The target is the TnpV protein from Eubacteriales, or possibly one domain of it.

Target sequence: MELKDTIDLMTSEDYKDRFKAEYYQTKIRYDKLHKMLVKNEAGVLDFTPTVPISKLMEQKRYMGEYLRMLEIRAAIENIDL

The binder is an antibody Fv, starting from: VH: EVQLVESGGGLIQPGGSLRLSCVVSGFTIRDYNMSWIRQAPGKGLEWVSVIGRRGATYYADSVKGRFTISRDSSQNTLYLQMNSLRAEDTAVYYCARTKGVLDAWGQGTLVTVSS VL: DIQMTQSPSPLSASVGDRVTITCQASQDVGFFVNWYQQKPGKAPKLLIHDASSLQAGVPSRFSGSGSGTDFTFTISSLQPEDIATYYCQQDYGVTYTFGGGTKVEIK

This is the structural model for those sequences.
Amino acid sequence: MELKDTIDLMTSEDYKDRFKAEYYQTKIRYDKLHKMLVKNEAGVLDFTPTVPISKLMEQKRYMGEYLRMLEIRAAIENIDL
Amino acid sequence: EVQLVESGGGLIQPGGSLRLSCVVSGFTIRDYNMSWIRQAPGKGLEWVSVIGRRGATYYADSVKGRFTISRDSSQNTLYLQMNSLRAEDTAVYYCARTKGVLDAWGQGTLVTVSS
Amino acid sequence: DIQMTQSPSPLSASVGDRVTITCQASQDVGFFVNWYQQKPGKAPKLLIHDASSLQAGVPSRFSGSGSGTDFTFTISSLQPEDIATYYCQQDYGVTYTFGGGTKVEIK
Repeated sequence: MELKDTIDLMTSEDYKDRFKAEYYQTKIRYDKLHKMLVKNEAGVLDFTPTVPISKLMEQKRYMGEYLRMLEIRAAIENIDL
Repeated sequence: EVQLVESGGGLIQPGGSLRLSCVVSGFTIRDYNMSWIRQAPGKGLEWVSVIGRRGATYYADSVKGRFTISRDSSQNTLYLQMNSLRAEDTAVYYCARTKGVLDAWGQGTLVTVSS
Repeated sequence: DIQMTQSPSPLSASVGDRVTITCQASQDVGFFVNWYQQKPGKAPKLLIHDASSLQAGVPSRFSGSGSGTDFTFTISSLQPEDIATYYCQQDYGVTYTFGGGTKVEIK
């Protein structure tokens, strides 16, 4: 799933679809950030980040905590992710 | 124009050694991760090795300890030193550039390991 | 190493058929699977990256989907020029692992 695949969900009249859009957009970005950080640590990242790695690791942690809360909310509201 | 040209393949006896070269043009080799991929006759693709922009190296289990990937940035050339060659190393060897994915490939060079 | 198991191999189909190839990873690889086409005597060509993103200039009849361990590559209407071997490849870790390939033939 790519970010462009979430556009219809994001603009839906159904709040459950808008919730899914938020979750998937965040998860797609989180997974890409995770992969980038792993490749950087292994020495096989194919570009040089301009933002310090420590800040990108903090960003990943905050995104992970946010995703966990969205998963909890989805379970409470019976939204299938 | 991006080009990758492999050379150094040939016929060698089991236990022998060969060094493959891949001369690149259209980009600076130091700026990319570079990989070797091989394909045995009539078989599928097998990734062999990668060297990262900063010099980190990784190998497939099947070649670890026998093969060494390296590069010479001044010559814009990637190398694969292959030692203790076995019959199962017989393959066409491709070099490839990575830009997120393996986006540019050479034509390959044939290595045949046979008594 | 992460193993990629690809099926079917080989595959025969008629012009105009929908062709589906599957690939299974030995562990969760997110959406980080790429698909390559290789014609006889040629180097492989990247068609799809990150499970579903088409490379520029790749016809829209090619598509991909999946995440986690299960991935699918589809040709919606097989053309004569699509005779080739297709490979999946994971790009999750620090190594690259290819599936065994699927040779697509016209019957």

The site considered here spans a helical stretch from I28 to A42, the loop that follows from G43 to T48, and the N-terminal M1 and E2. Binder residues carry H: for the heavy chain or L: for the light chain, while target residues have no prefix. Numbering runs sequentially along each chain rather than following an antibody scheme.

All structures, and all verdicts on whether binding rises, falls or holds, are computed rather than measured. Each mutant is compared with the template, the best design so far. The first template is the starting Fv, which cannot be placed reliably on the target.

## Mutant 1: H:G52W

The predicted effect of H:G52W on affinity is detrimental. This CDR-H2 replacement puts the largest side chain where there was none. Neither design has a dependable placement, so contacts cannot explain the decline.

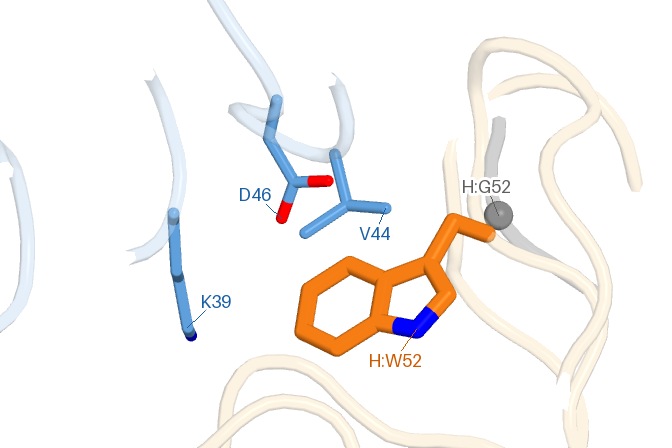
H:G52W near target K39, V44 and D46, with the old binder laid onto the new pose; close-ups show the old side chain gray, the new one orange and target residues blue. Each close-up shows one of several predicted models, with close polar atoms joined by dashes; the text follows the consensus of the predictions, so the two can differ.

## Mutant 2: H:R53L

In mutant H:R53L, predicted binding is preserved. A positive CDR-H2 side chain becomes hydrophobic, but the complex remains uncertain, so we learn little about what the arginine does. The template stays.

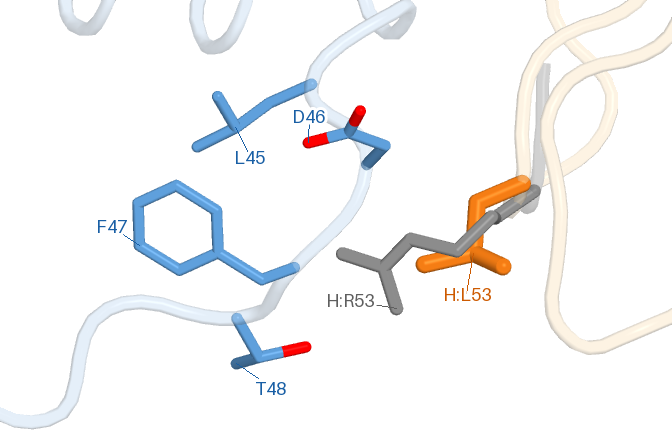
H:R53L with target L45, D46, F47 and T48.

## Mutant 3: H:G52K + L:G93N

H:G52K + L:G93N is likely a setback. Glycines in CDR-H2 and CDR-L3 both acquire polar side chains. There are still no trustworthy contacts, and the loss cannot be assigned to either replacement.

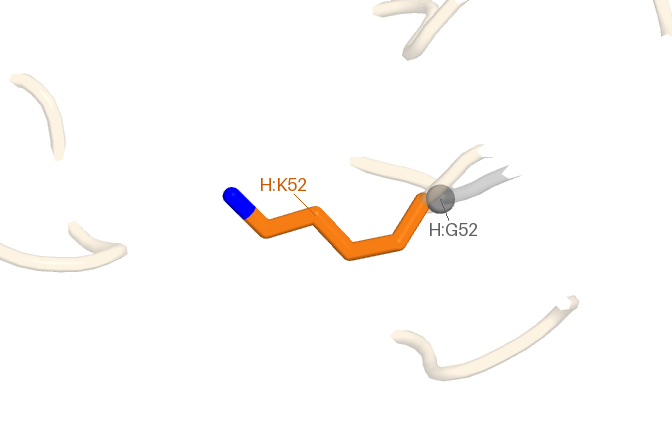
H:G52K, with the old binder laid onto the new pose and no target residue close enough to draw.

## Mutant 4: H:Y58H + L:G93A

The binder is altered by H:Y58H + L:G93A, and its modeled grip tightens. A credible complex now emerges. In CDR-H2, H:H58 rests against A42 and hydrogen-bonds to its backbone, while in CDR-L3 the backbone of L:A93 hydrogen-bonds to K39.

Histidine is shorter than tyrosine and may fit the helix end better, and alanine may steady its loop. Their contributions cannot be separated, and both enter the template.

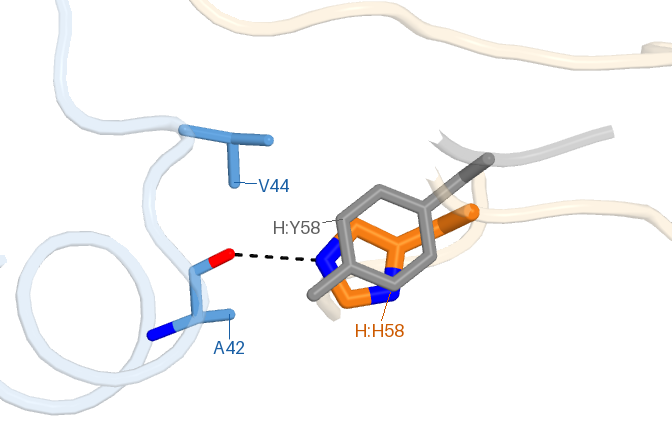
H:Y58H with target A42 and V44.

## Mutant 5: H:V50N + L:G30E

Predicted binding by H:V50N + L:G30E trails far behind the template's. Previously H:V50 in CDR-H2 lay against V44, and L:G30 in CDR-L1 grazed D31. Now the binder has no clear position. Asparagine makes a hydrophobic contact polar, and glutamate brings negative charge near an aspartate; either or both could be responsible.

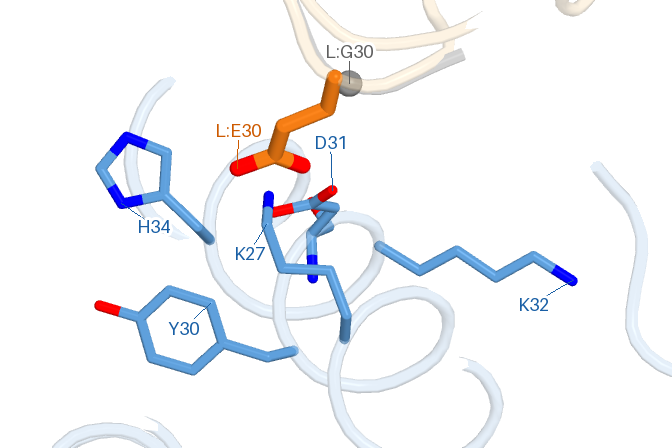
L:G30E laid onto the earlier design's pose, with target K27, Y30, D31, K32 and H34.

## Mutant 6: L:S53K

The modeled complex suggests that L:S53K tightens binding. The CDR-L2 serine hydrogen-bonded to E2, whereas the lysine lies against that residue. Elsewhere, H:R53 loses its hydrogen bond to T48. Positive charge near a glutamate may help, but no salt bridge appears, so the contacts explain the gain poorly. The lysine joins the template.

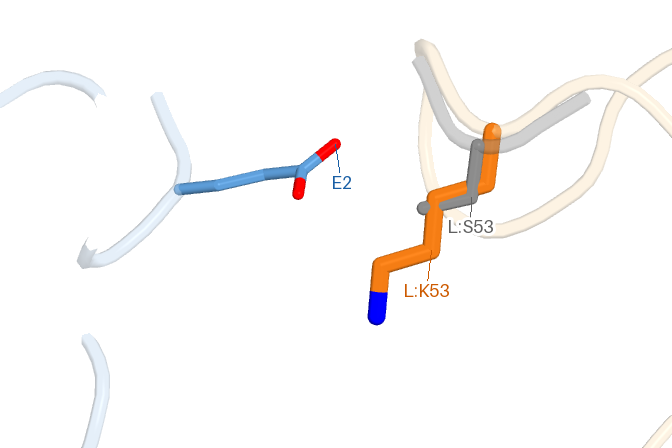
L:S53K with target E2.

## Mutant 7: H:G100E

No effect on affinity is expected from H:G100E. This CDR-H3 position hydrogen-bonds to D46 through its backbone, which glutamate does just as glycine did. The backbone of L:D91 also gains a hydrogen bond to K39, without evident benefit. The template keeps glycine.

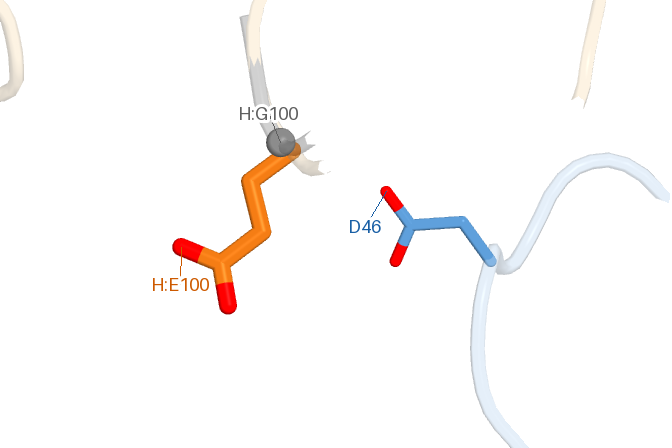
H:G100E with target D46.

## Mutant 8: L:G30A

Mutant L:G30A shows enhanced binding in the prediction. Where glycine only brushed D31, alanine sits against it. H:R53 regains its hydrogen bond to T48, although L:D28 loses a salt bridge with K27. A methyl group plausibly fills a small gap without the bulk or charge of the glutamate tried earlier. This becomes the template.

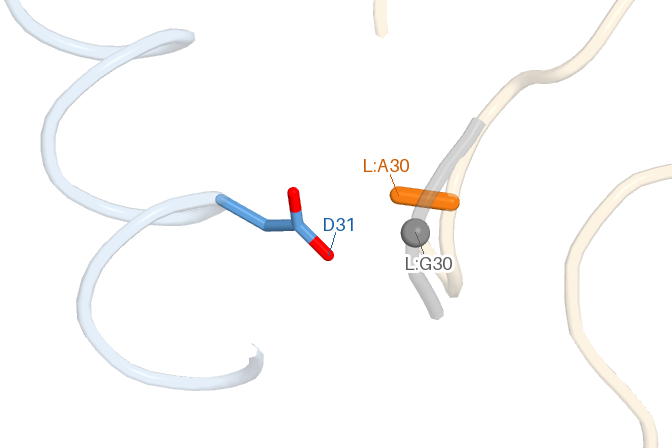
L:G30A with target D31.

## Mutant 9: H:R54K

H:R54K is likely a wash. Neither residue makes lasting contact with the target from this CDR-H2 position, and the charge is conserved. The arginine remains.

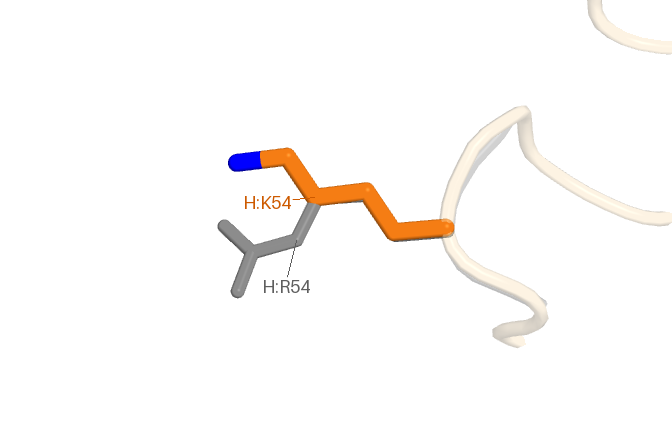
H:R54K, with no target residue close enough to draw.

## Mutant 10: L:D50E

With L:D50E, the binder is predicted to hold the target more tightly. The CDR-L2 aspartate had no stable partner, but glutamate forms a salt bridge with K32. The charge is the same, so the extra methylene probably supplies the necessary reach. Although L:D91 gives up a salt bridge with K39, the replacement is carried forward.

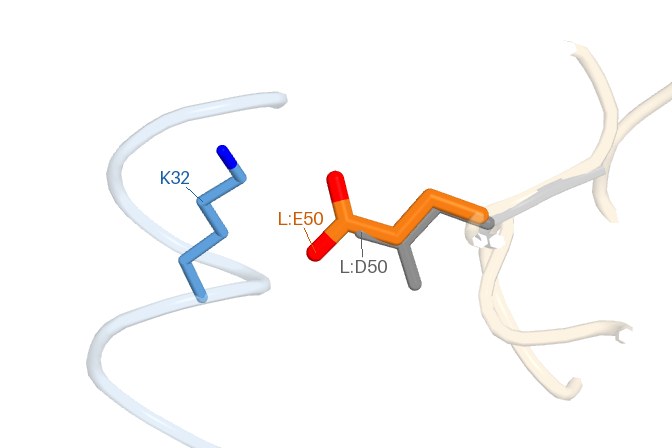
L:D50E with target K32.

## Mutant 11: H:A56R

Computed binding by H:A56R resembles that of the template. Alanine in CDR-H2 already touches G43. Arginine keeps that contact, extends over A42 and hydrogen-bonds to its backbone. The cost of ordering a long, flexible side chain may cancel these additions, and alanine stays.

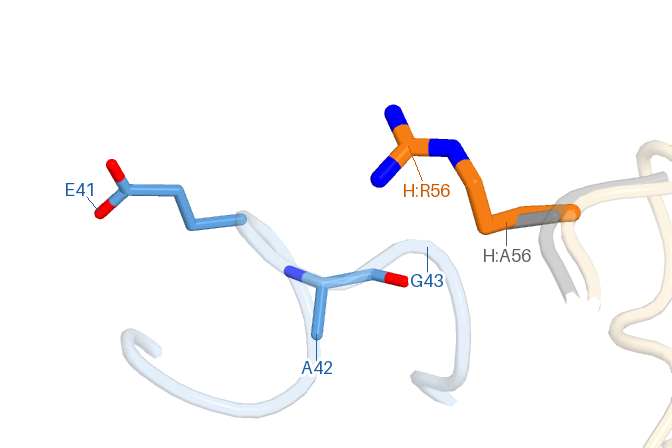
H:A56R with target E41, A42 and G43.

## Mutant 12: H:T98P

The model suggests that H:T98P leaves binding unchanged. Threonine and proline in CDR-H3 both just skim D46. Elsewhere H:H58 recovers its contact against A42, and L:Y92 gains a hydrogen bond to H34, with no net advantage. Proline is tolerated but not adopted.

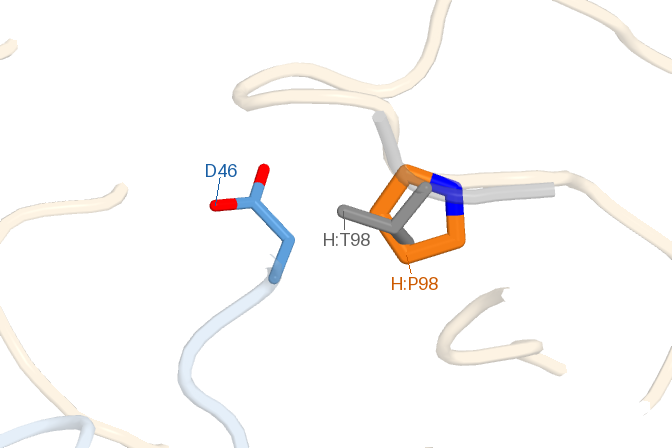
H:T98P with target D46.

## Mutant 13: H:A56R + H:G100E

The expected effect of H:A56R + H:G100E on affinity is negligible. Arginine again covers A42 as well as G43, this time without the hydrogen bond. Position H:100 keeps its backbone bond to D46, and H:H58 settles against A42. Two individually neutral replacements remain neutral together, and the template is unchanged.

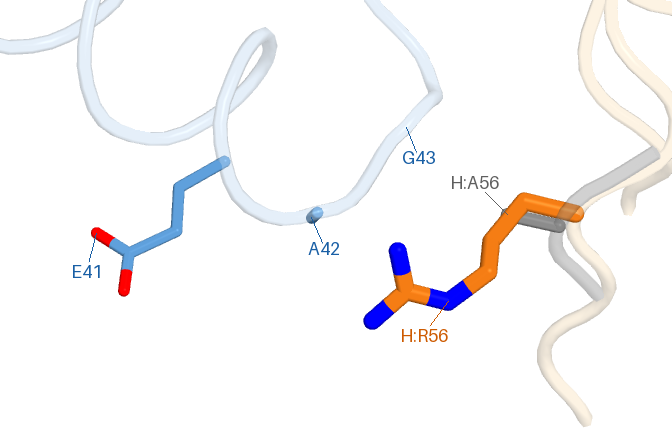
H:A56R in the double mutant, with target E41, A42 and G43.

## Mutant 14: L:D91V

In mutant L:D91V, predicted binding is greatly diminished. The CDR-L3 aspartate made a salt bridge with K35 and used its backbone to hydrogen-bond to K35 and K39. Valine retains only the bond to K39, and H:V50 also loses contact with V44. Leaving K35 without its charged partner seems to unsettle the interface beyond this one position.

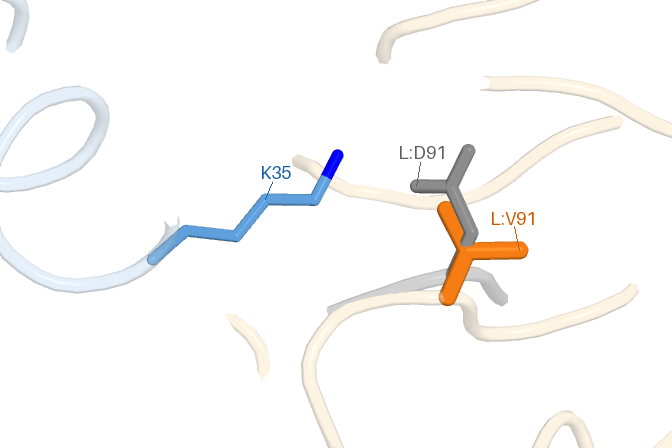
L:D91V with target K35.

## Mutant 15: H:G52R

H:G52R is likely a major setback. Glycine lightly touches G43 and V44, and with arginine the Fv no longer docks convincingly. Tryptophan and lysine here also went with poorer predictions, the lysine as part of a pair. Together they suggest too little room for a large side chain.

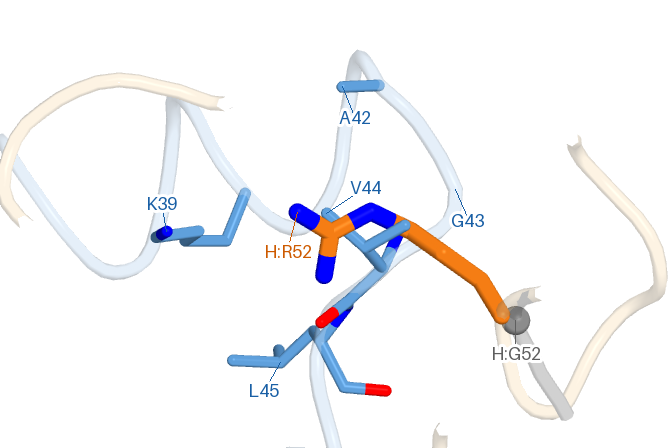
H:G52R laid onto the earlier design's pose, with target K39, A42, G43, V44 and L45.

## Mutant 16: L:F32V

Altering the binder by L:F32V sharply loosens its modeled grip. The CDR-L1 phenylalanine lies across D31, K32 and K35, while the valine variant has no well-defined binding mode. Lysines offer long hydrocarbon stems for a ring to rest on, and valine is probably too small to cover them.

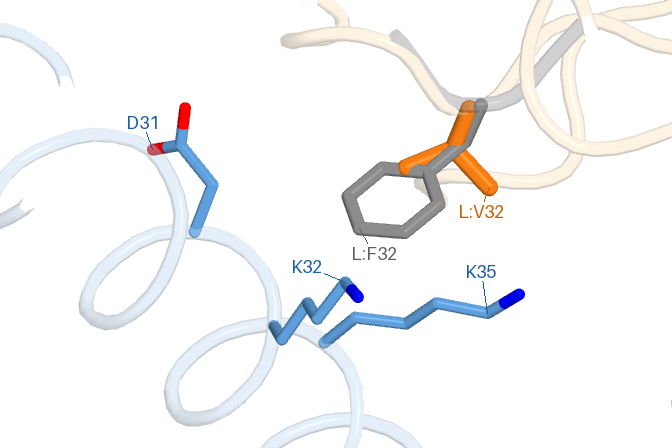
L:F32V with target D31, K32 and K35.

## Mutant 17: H:N33H + L:E50Y

Predicted binding by H:N33H + L:E50Y falls far short of the template's. H:N33 in CDR-H1 nestled against V44 and hydrogen-bonded to its backbone, and L:E50 paired with K32. After the change, the placement is unreliable. Histidine may not reproduce the asparagine's geometry, and tyrosine cannot form the salt bridge, but their effects are not separable.

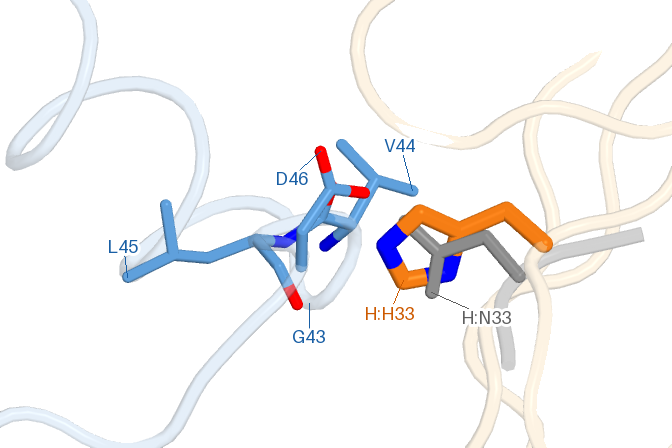
H:N33H with target G43, V44, L45 and D46.

## The resulting design

The best design overall is mutant 10, carrying H:Y58H + L:G30A + L:D50E + L:S53K + L:G93A. It is predicted to bind far better than the start, with moderate confidence in the interface.

Final sequence: VH: EVQLVESGGGLIQPGGSLRLSCVVSGFTIRDYNMSWIRQAPGKGLEWVSVIGRRGATHYADSVKGRFTISRDSSQNTLYLQMNSLRAEDTAVYYCARTKGVLDAWGQGTLVTVSS VL: DIQMTQSPSPLSASVGDRVTITCQASQDVAFFVNWYQQKPGKAPKLLIHEASKLQAGVPSRFSGSGSGTDFTFTISSLQPEDIATYYCQQDYAVTYTFGGGTKVEIK

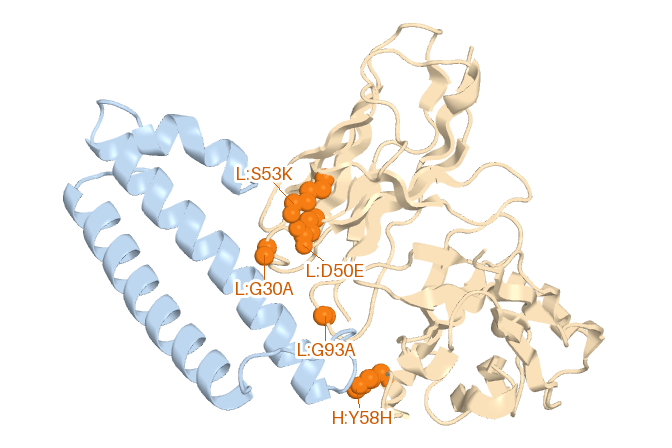
The final complex, with the target pale blue, the binder pale orange and side chains that differ from the start as orange spheres.

## What the target wants

Along the helix, the predictions favor acids that reach the lysines: L:E50 for K32 and L:D91 for K35. They also favor the broad ring of L:F32 and a small, neutral L:A30 against D31. L:F31 covers I28 and K32, L:Y92 meets H34, and L:V94 meets A42, though none of these was varied. L:A93 bonds to K39 through its backbone. L:S52 and L:K53 engage E2, with lysine preferred at L:53 despite the like charge of nearby K32.

The helix end and following loop offer backbone hydrogen bonds and the hydrophobic V44. In the model, polar H:H58, H:N33 and H:R53 bond to the backbone of A42, V44 and L45/F47, respectively, while nonpolar H:V50 rests on V44. These roles are less certain, because H:R53 was varied only before a credible complex existed and the others only in pairs.

The predictions argue against bulk at H:52, shrinking L:F32, and removing or shortening the acids facing the lysines. Acid at L:30 and polarity at H:50 are suspect as well. The replacements tried at H:54, H:56, H:98 and H:100 are tolerated but bring no predicted gain, even when they add contacts.